Biochemist: The target is Enhancer of rudimentary homolog from Parachela: MAHTILLLQTTANPASRTYCDYETEDECLEGICRIFELNLRKSMPGEGSITYDIRDLYDFIDRLEDISIMVSQEPKGSPLYLPRGKQFIKEAIYELLLRVRNKQ

The starting minibinder is: NKSYRELTDEEFRRKGLGPKPSPYFLDIAEILSELRSAQRRRRALEALVGARSSAEFRAALEEARAVARQPQ

Where does it sit?

Structural biologist: Across the target's strands. Binder helix 2 covers target Leu7, Met70, Tyr81 and Pro83, helix 3 meets Ile5 and Arg17 through Tyr19, and a loop reaches Asp66. Nothing here has been made or tested; structures and binding effects are all predictions. Each round's swaps go onto the template, the best design so far.

Biochemist: Would I regret ordering Leu45Tyr with Glu46Trp?

Structural biologist: Probably; predicted binding gets worse. Tyr45 hydrogen-bonds to target Thr18's backbone but abandons Ile5, and Trp46 loses the glutamate's hydrogen bond to target Tyr19. Helix 2 sheds contacts too, so the rings may be too bulky.

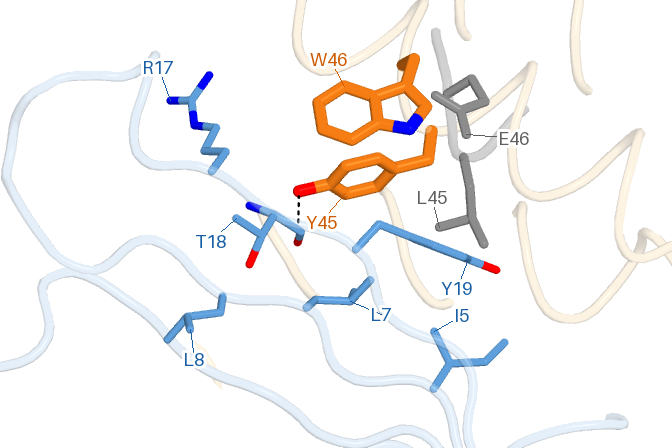
Leu45Tyr and Glu46Trp near target Ile5, Thr18 and Tyr19, with old side chains gray, new ones orange and target residues blue. These views use one predicted model apiece and draw its polar contacts as dashes; a bond that most other predictions lack is treated as absent in the text.

Biochemist: Your verdict on Tyr24Glu, Arg41Leu and Glu46Pro: help, hindrance or neither?

Structural biologist: A large predicted hindrance. Glu24 only grazes target Arg17, Leu41 forfeits a salt bridge to target Glu74, and Pro46 cannot hydrogen-bond to target Tyr19. Proline may also distort helix 3.

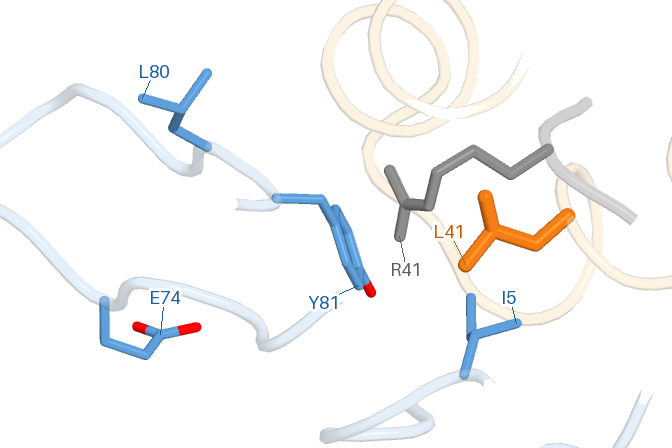
Arg41Leu near target Ile5, Glu74 and Tyr81.

Biochemist: Are Ala29Met and Val49Arg likely to make the binder stickier?

Structural biologist: No, likely far less sticky, with no reliable pose. Ala29 nestles against target Met70 and Pro83, and Val49 against Arg17 through Tyr19. Long replacements may not fit.

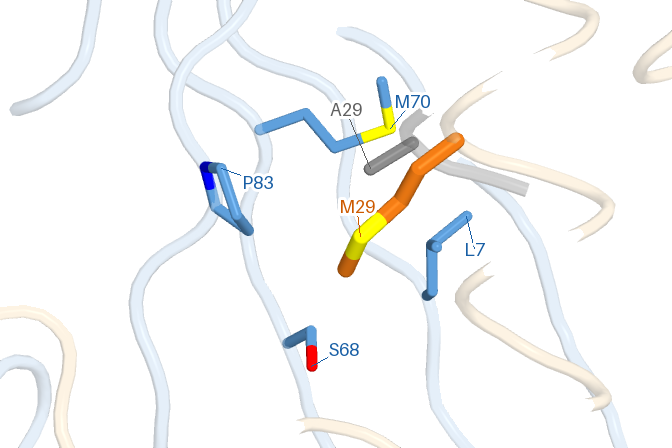
Ala29Met near target Met70 and Pro83.

Biochemist: Would I regret Pro21Phe, Leu45Ile and Ala64Gly?

Structural biologist: No, predicted binding improves, making this the template. The pose shifts. Where proline touched target Ser68, Phe21 lies against Leu7, Arg17 and Asp66. Its backbone, now with the amide hydrogen proline lacks, bonds to Asp66. Ile45 retains leucine's partners and Gly64 makes no lasting contact, so Phe21 is the plausible contributor, though it isn't isolated.

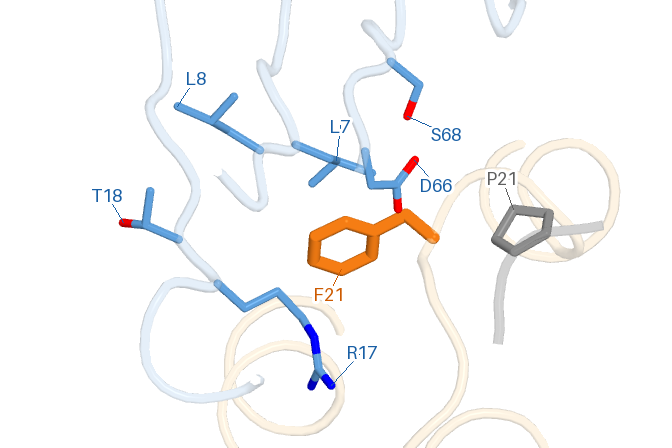
Pro21Phe near target Leu7, Arg17 and Asp66, with the old binder overlaid on the new pose.

Biochemist: What is your verdict on Ala29Val, Leu32Phe and Phe57Tyr?

Structural biologist: A large predicted hindrance, leaving no trustworthy pose. Ala29 and Leu32 both rest on target Tyr81, so enlarging them may crowd helix 2 away. Phe57 only brushes target Arg17.

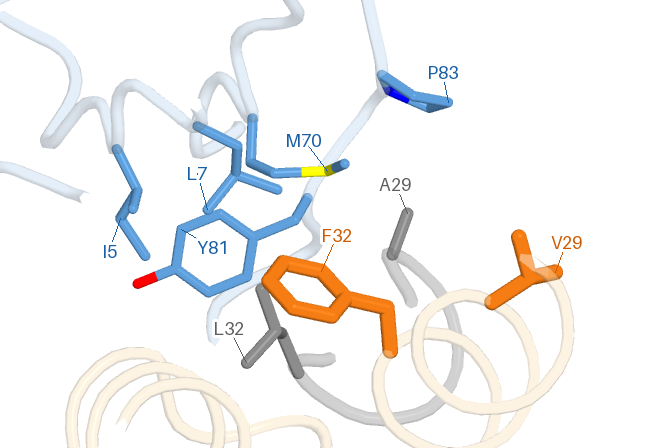
Leu32Phe and Ala29Val near target Met70, Tyr81 and Pro83, overlaid on the earlier pose.

Biochemist: Should Phe12Tyr, Lys20Leu and Phe25Glu make it stickier?

Structural biologist: Yes, likely stickier, and this becomes the template. Phe12 had no stable contact, whereas Tyr12 sits on target Ala12 through Pro14 and hydrogen-bonds to Asn13. Glu25 still touches target Pro83 and adds a hydrogen bond to Ser68. These polar gains may outweigh Leu20 losing lysine's salt bridge to target Glu65.

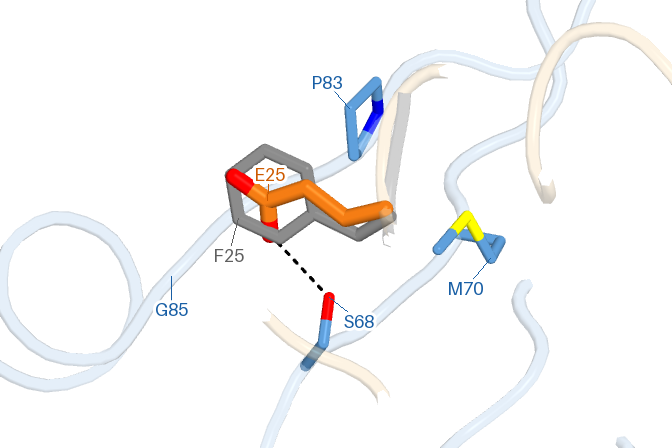
Phe25Glu near target Ser68 and Pro83.

Biochemist: Would I regret Leu48Thr, Val49Leu and Arg52Lys?

Structural biologist: Probably; predicted binding falls sharply, and no dependable pose emerges. Binder positions 48 and 49 make backbone hydrogen bonds to target Arg17, which reshaped side chains might disturb. Lys52 preserves a positive charge that sat near that arginine.

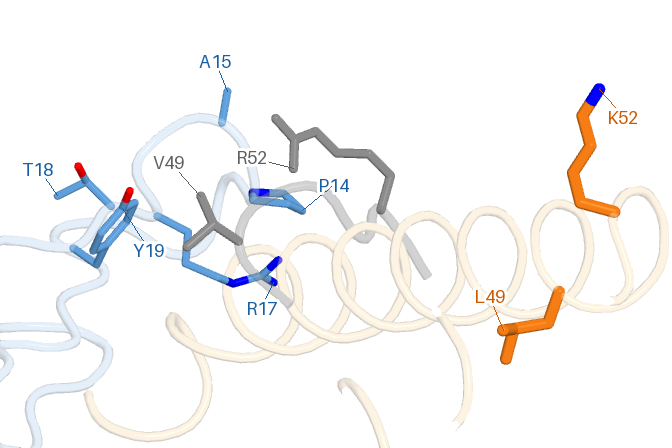
Val49Leu and Arg52Lys near target Pro14, Arg17 and Tyr19, overlaid on the earlier pose.

Biochemist: Pro19Ser with Leu26Glu: help, hindrance or neither?

Structural biologist: A predicted help, and the new template. Ser19 trades proline's backbone bond to target Arg17 for a hydrogen bond to Glu65's backbone and contact with Asp66. Binder Leu17 gains a backbone bond to target Gln9. Glu26 largely lets go of target Pro83, so a better-seated loop may explain the gain.

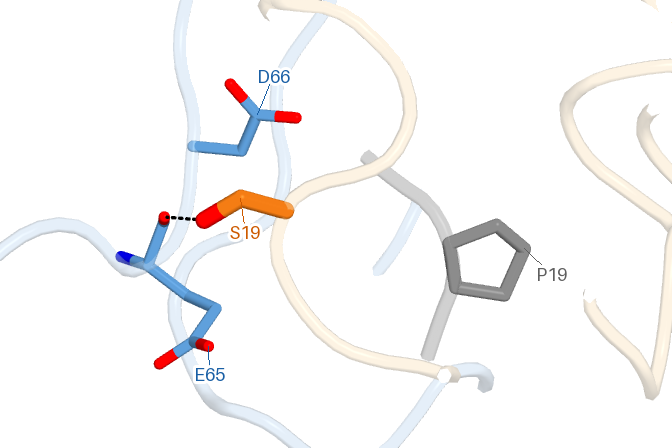
Pro19Ser near target Glu65 and Asp66, with the old binder overlaid on the new pose.

Biochemist: Are Tyr12Leu, Arg13Glu and Ile45Ala likely to make it stickier?

Structural biologist: No, likely much less sticky, without a credible pose. Leucine cannot replace Tyr12's hydrogen bond to target Asn13, Glu13 puts like charge where arginine paired with target Glu65, and alanine offers target Ile5 and Tyr19 less surface. Any could matter.

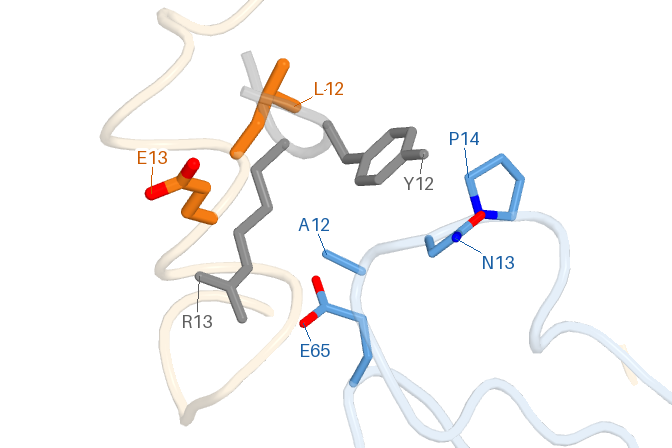
Tyr12Leu and Arg13Glu near target Asn13 and Glu65, overlaid on the earlier pose.

Biochemist: Would I regret ordering Leu20Ala, Glu26Met and Arg42Met?

Structural biologist: Probably; predicted binding is far worse and the pose uncertain. The contacts don't explain it: Leu20 bonds to target Asp66 through its backbone, while Glu26 and Arg42 merely skim the target.

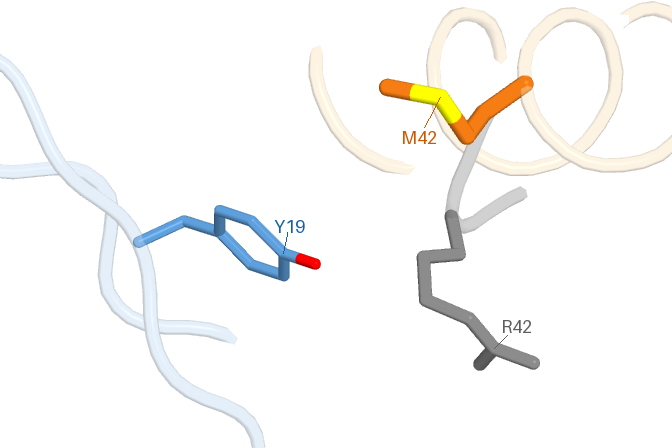
Arg42Met near target Tyr19, overlaid on the earlier pose.

Biochemist: Your verdict on Glu6Arg with Arg41Met?

Structural biologist: A large predicted hindrance. Position 6 hardly engages the target either way, and Met41 keeps arginine's contact with target Tyr81. Yet the pose moves, breaking binder Tyr12's bond to target Asn13 and binder Leu17's to target Gln9. Why it moves is unclear.

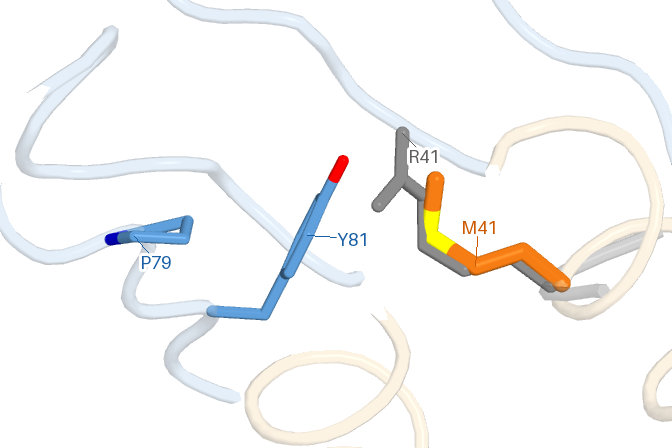
Arg41Met near target Pro79 and Tyr81.

Biochemist: Should Leu17Val and Glu26Phe make it stickier?

Structural biologist: No, likely far less sticky, with no convincing pose. Leu17 rests on target Pro14 while its backbone bonds to Gln9 and Arg17; shorter, beta-branched valine may upset that. Phe26 replaces a residue scarcely touching the target.

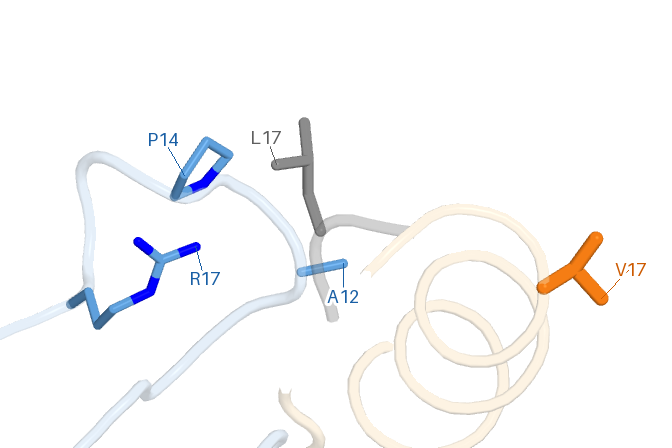
Leu17Val near target Pro14 and Arg17, overlaid on the earlier pose.

Biochemist: Would I regret Ser19Tyr, Arg36His and Ile45Val?

Structural biologist: Probably; predicted binding weakens. The new tyrosine loses serine's hold on target Glu65 and Asp66, and neighbouring loop bonds break. Val45 keeps target Tyr19 but no longer reaches Ile5. Position 36 stays peripheral.

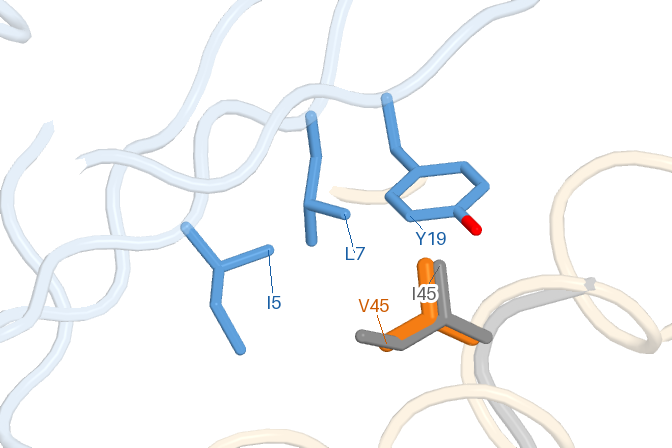
Ile45Val near target Ile5, Leu7 and Tyr19.

Biochemist: Phe21Pro with Glu25Leu: help, hindrance or neither?

Structural biologist: A large predicted hindrance, with a shifted pose. Pro21 gives up all of phenylalanine's contacts, including the backbone bond to target Asp66. Leu25 touches target Met70 and Pro83 but cannot hydrogen-bond to Ser68. This supports the earlier gains at these positions without separating them.

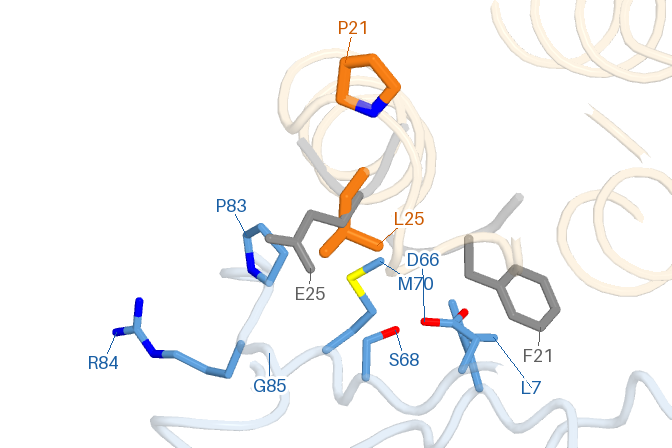
Glu25Leu and Phe21Pro near target Leu7, Asp66, Ser68 and Met70.

Biochemist: Are Tyr12Asn, Ala29Gly and Ala51Leu likely to make it stickier?

Structural biologist: No, likely much less sticky, and no pose is reliable. Asparagine lacks the ring covering target Ala12 through Pro14, glycine removes the methyl against target Tyr81 and Pro83, and Leu51 might disturb alanine's backbone bond to target Arg17.

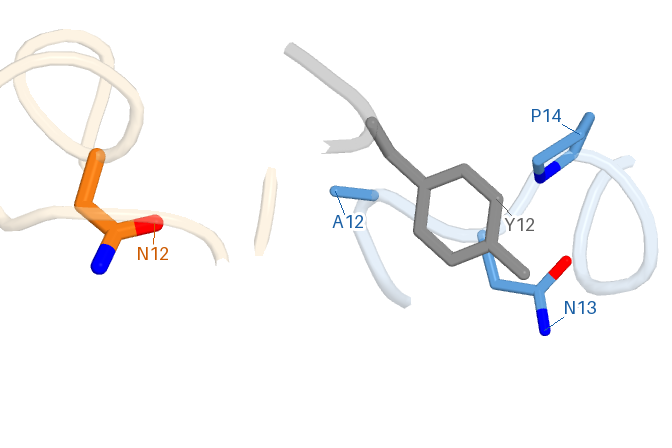
Tyr12Asn near target Ala12, Asn13 and Pro14, overlaid on the earlier pose.

Biochemist: Would I regret Asp9Ser, Glu25Gly and Arg41Glu?

Structural biologist: Probably; predicted binding drops steeply, leaving the pose unresolved. Gly25 has no side chain for target Ser68 and may loosen helix 2. Ser9 shortens a residue touching target Ala12, and Glu41 reverses the charge beside target Tyr81.

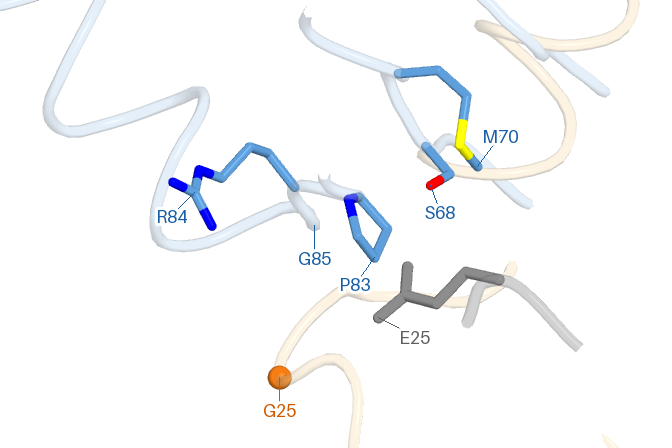
Glu25Gly near target Ser68 and Pro83, overlaid on the earlier pose.

Biochemist: Your verdict on Asp9Leu with Ser19Arg?

Structural biologist: A large predicted hindrance. The binder repositions, with Leu9 meeting target Tyr52 instead of Ala12. Arg19 finds no steady partner where serine held target Glu65 and Asp66, and binder Tyr12 leaves target Asn13. Position 19 may suit compact residues.

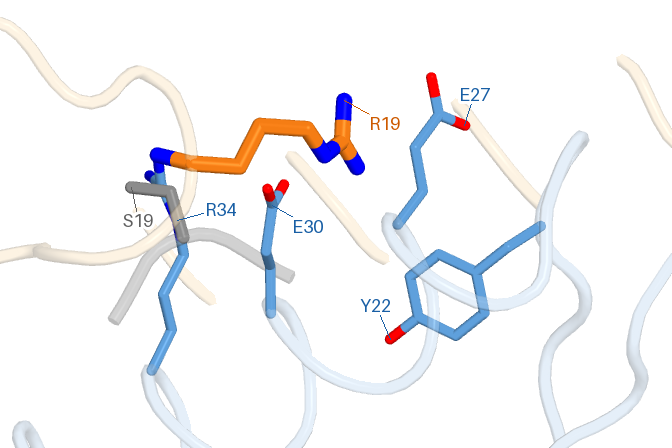
Ser19Arg with target Tyr22, Glu27, Glu30 and Arg34, the old binder overlaid on the new pose.

Biochemist: Which design comes out best?

Structural biologist: The template carrying Phe12Tyr, Pro19Ser, Lys20Leu, Pro21Phe, Phe25Glu, Leu26Glu, Leu45Ile and Ala64Gly. It is predicted to bind far better than the start, with a confidently modelled interface: NKSYRELTDEEYRRKGLGSLFSPYEEDIAEILSELRSAQRRRRAIEALVGARSSAEFRAALEEGRAVARQPQ

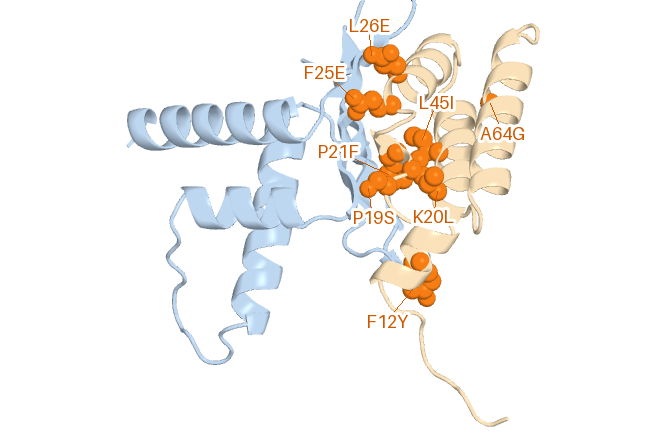
The final complex, with the target pale blue, the binder pale orange and changed side chains as orange spheres.

Biochemist: So what does this target want?

Structural biologist: Swaps always came in groups, so individual preferences are inferences. The predictions favor a binder loop hydrogen-bonded along target Glu65 and Asp66, with small, polar Ser19 and aromatic Phe21, whose ring lies against target Leu7 and Arg17. Binder Leu17 ties that loop to target Gln9 and Pro14, while Tyr12 and Arg13 engage target Asn13 and Glu65.

On helix 2, they favor Glu25 bonding to target Ser68, with Ala29 and Leu32 against target Tyr81. On helix 3, they favor Arg41 beside target Tyr81, a mid-sized aliphatic at 45 spanning target Ile5 and Tyr19, Glu46 bonding to that Tyr19, and Val49 at the helix end, where the backbone holds target Arg17.

They disfavor proline at binder position 21, bulk at 19, 29 or 49, either enlarging or shrinking 45, and giving up the hydrogen bonds at 12, 25 and 46.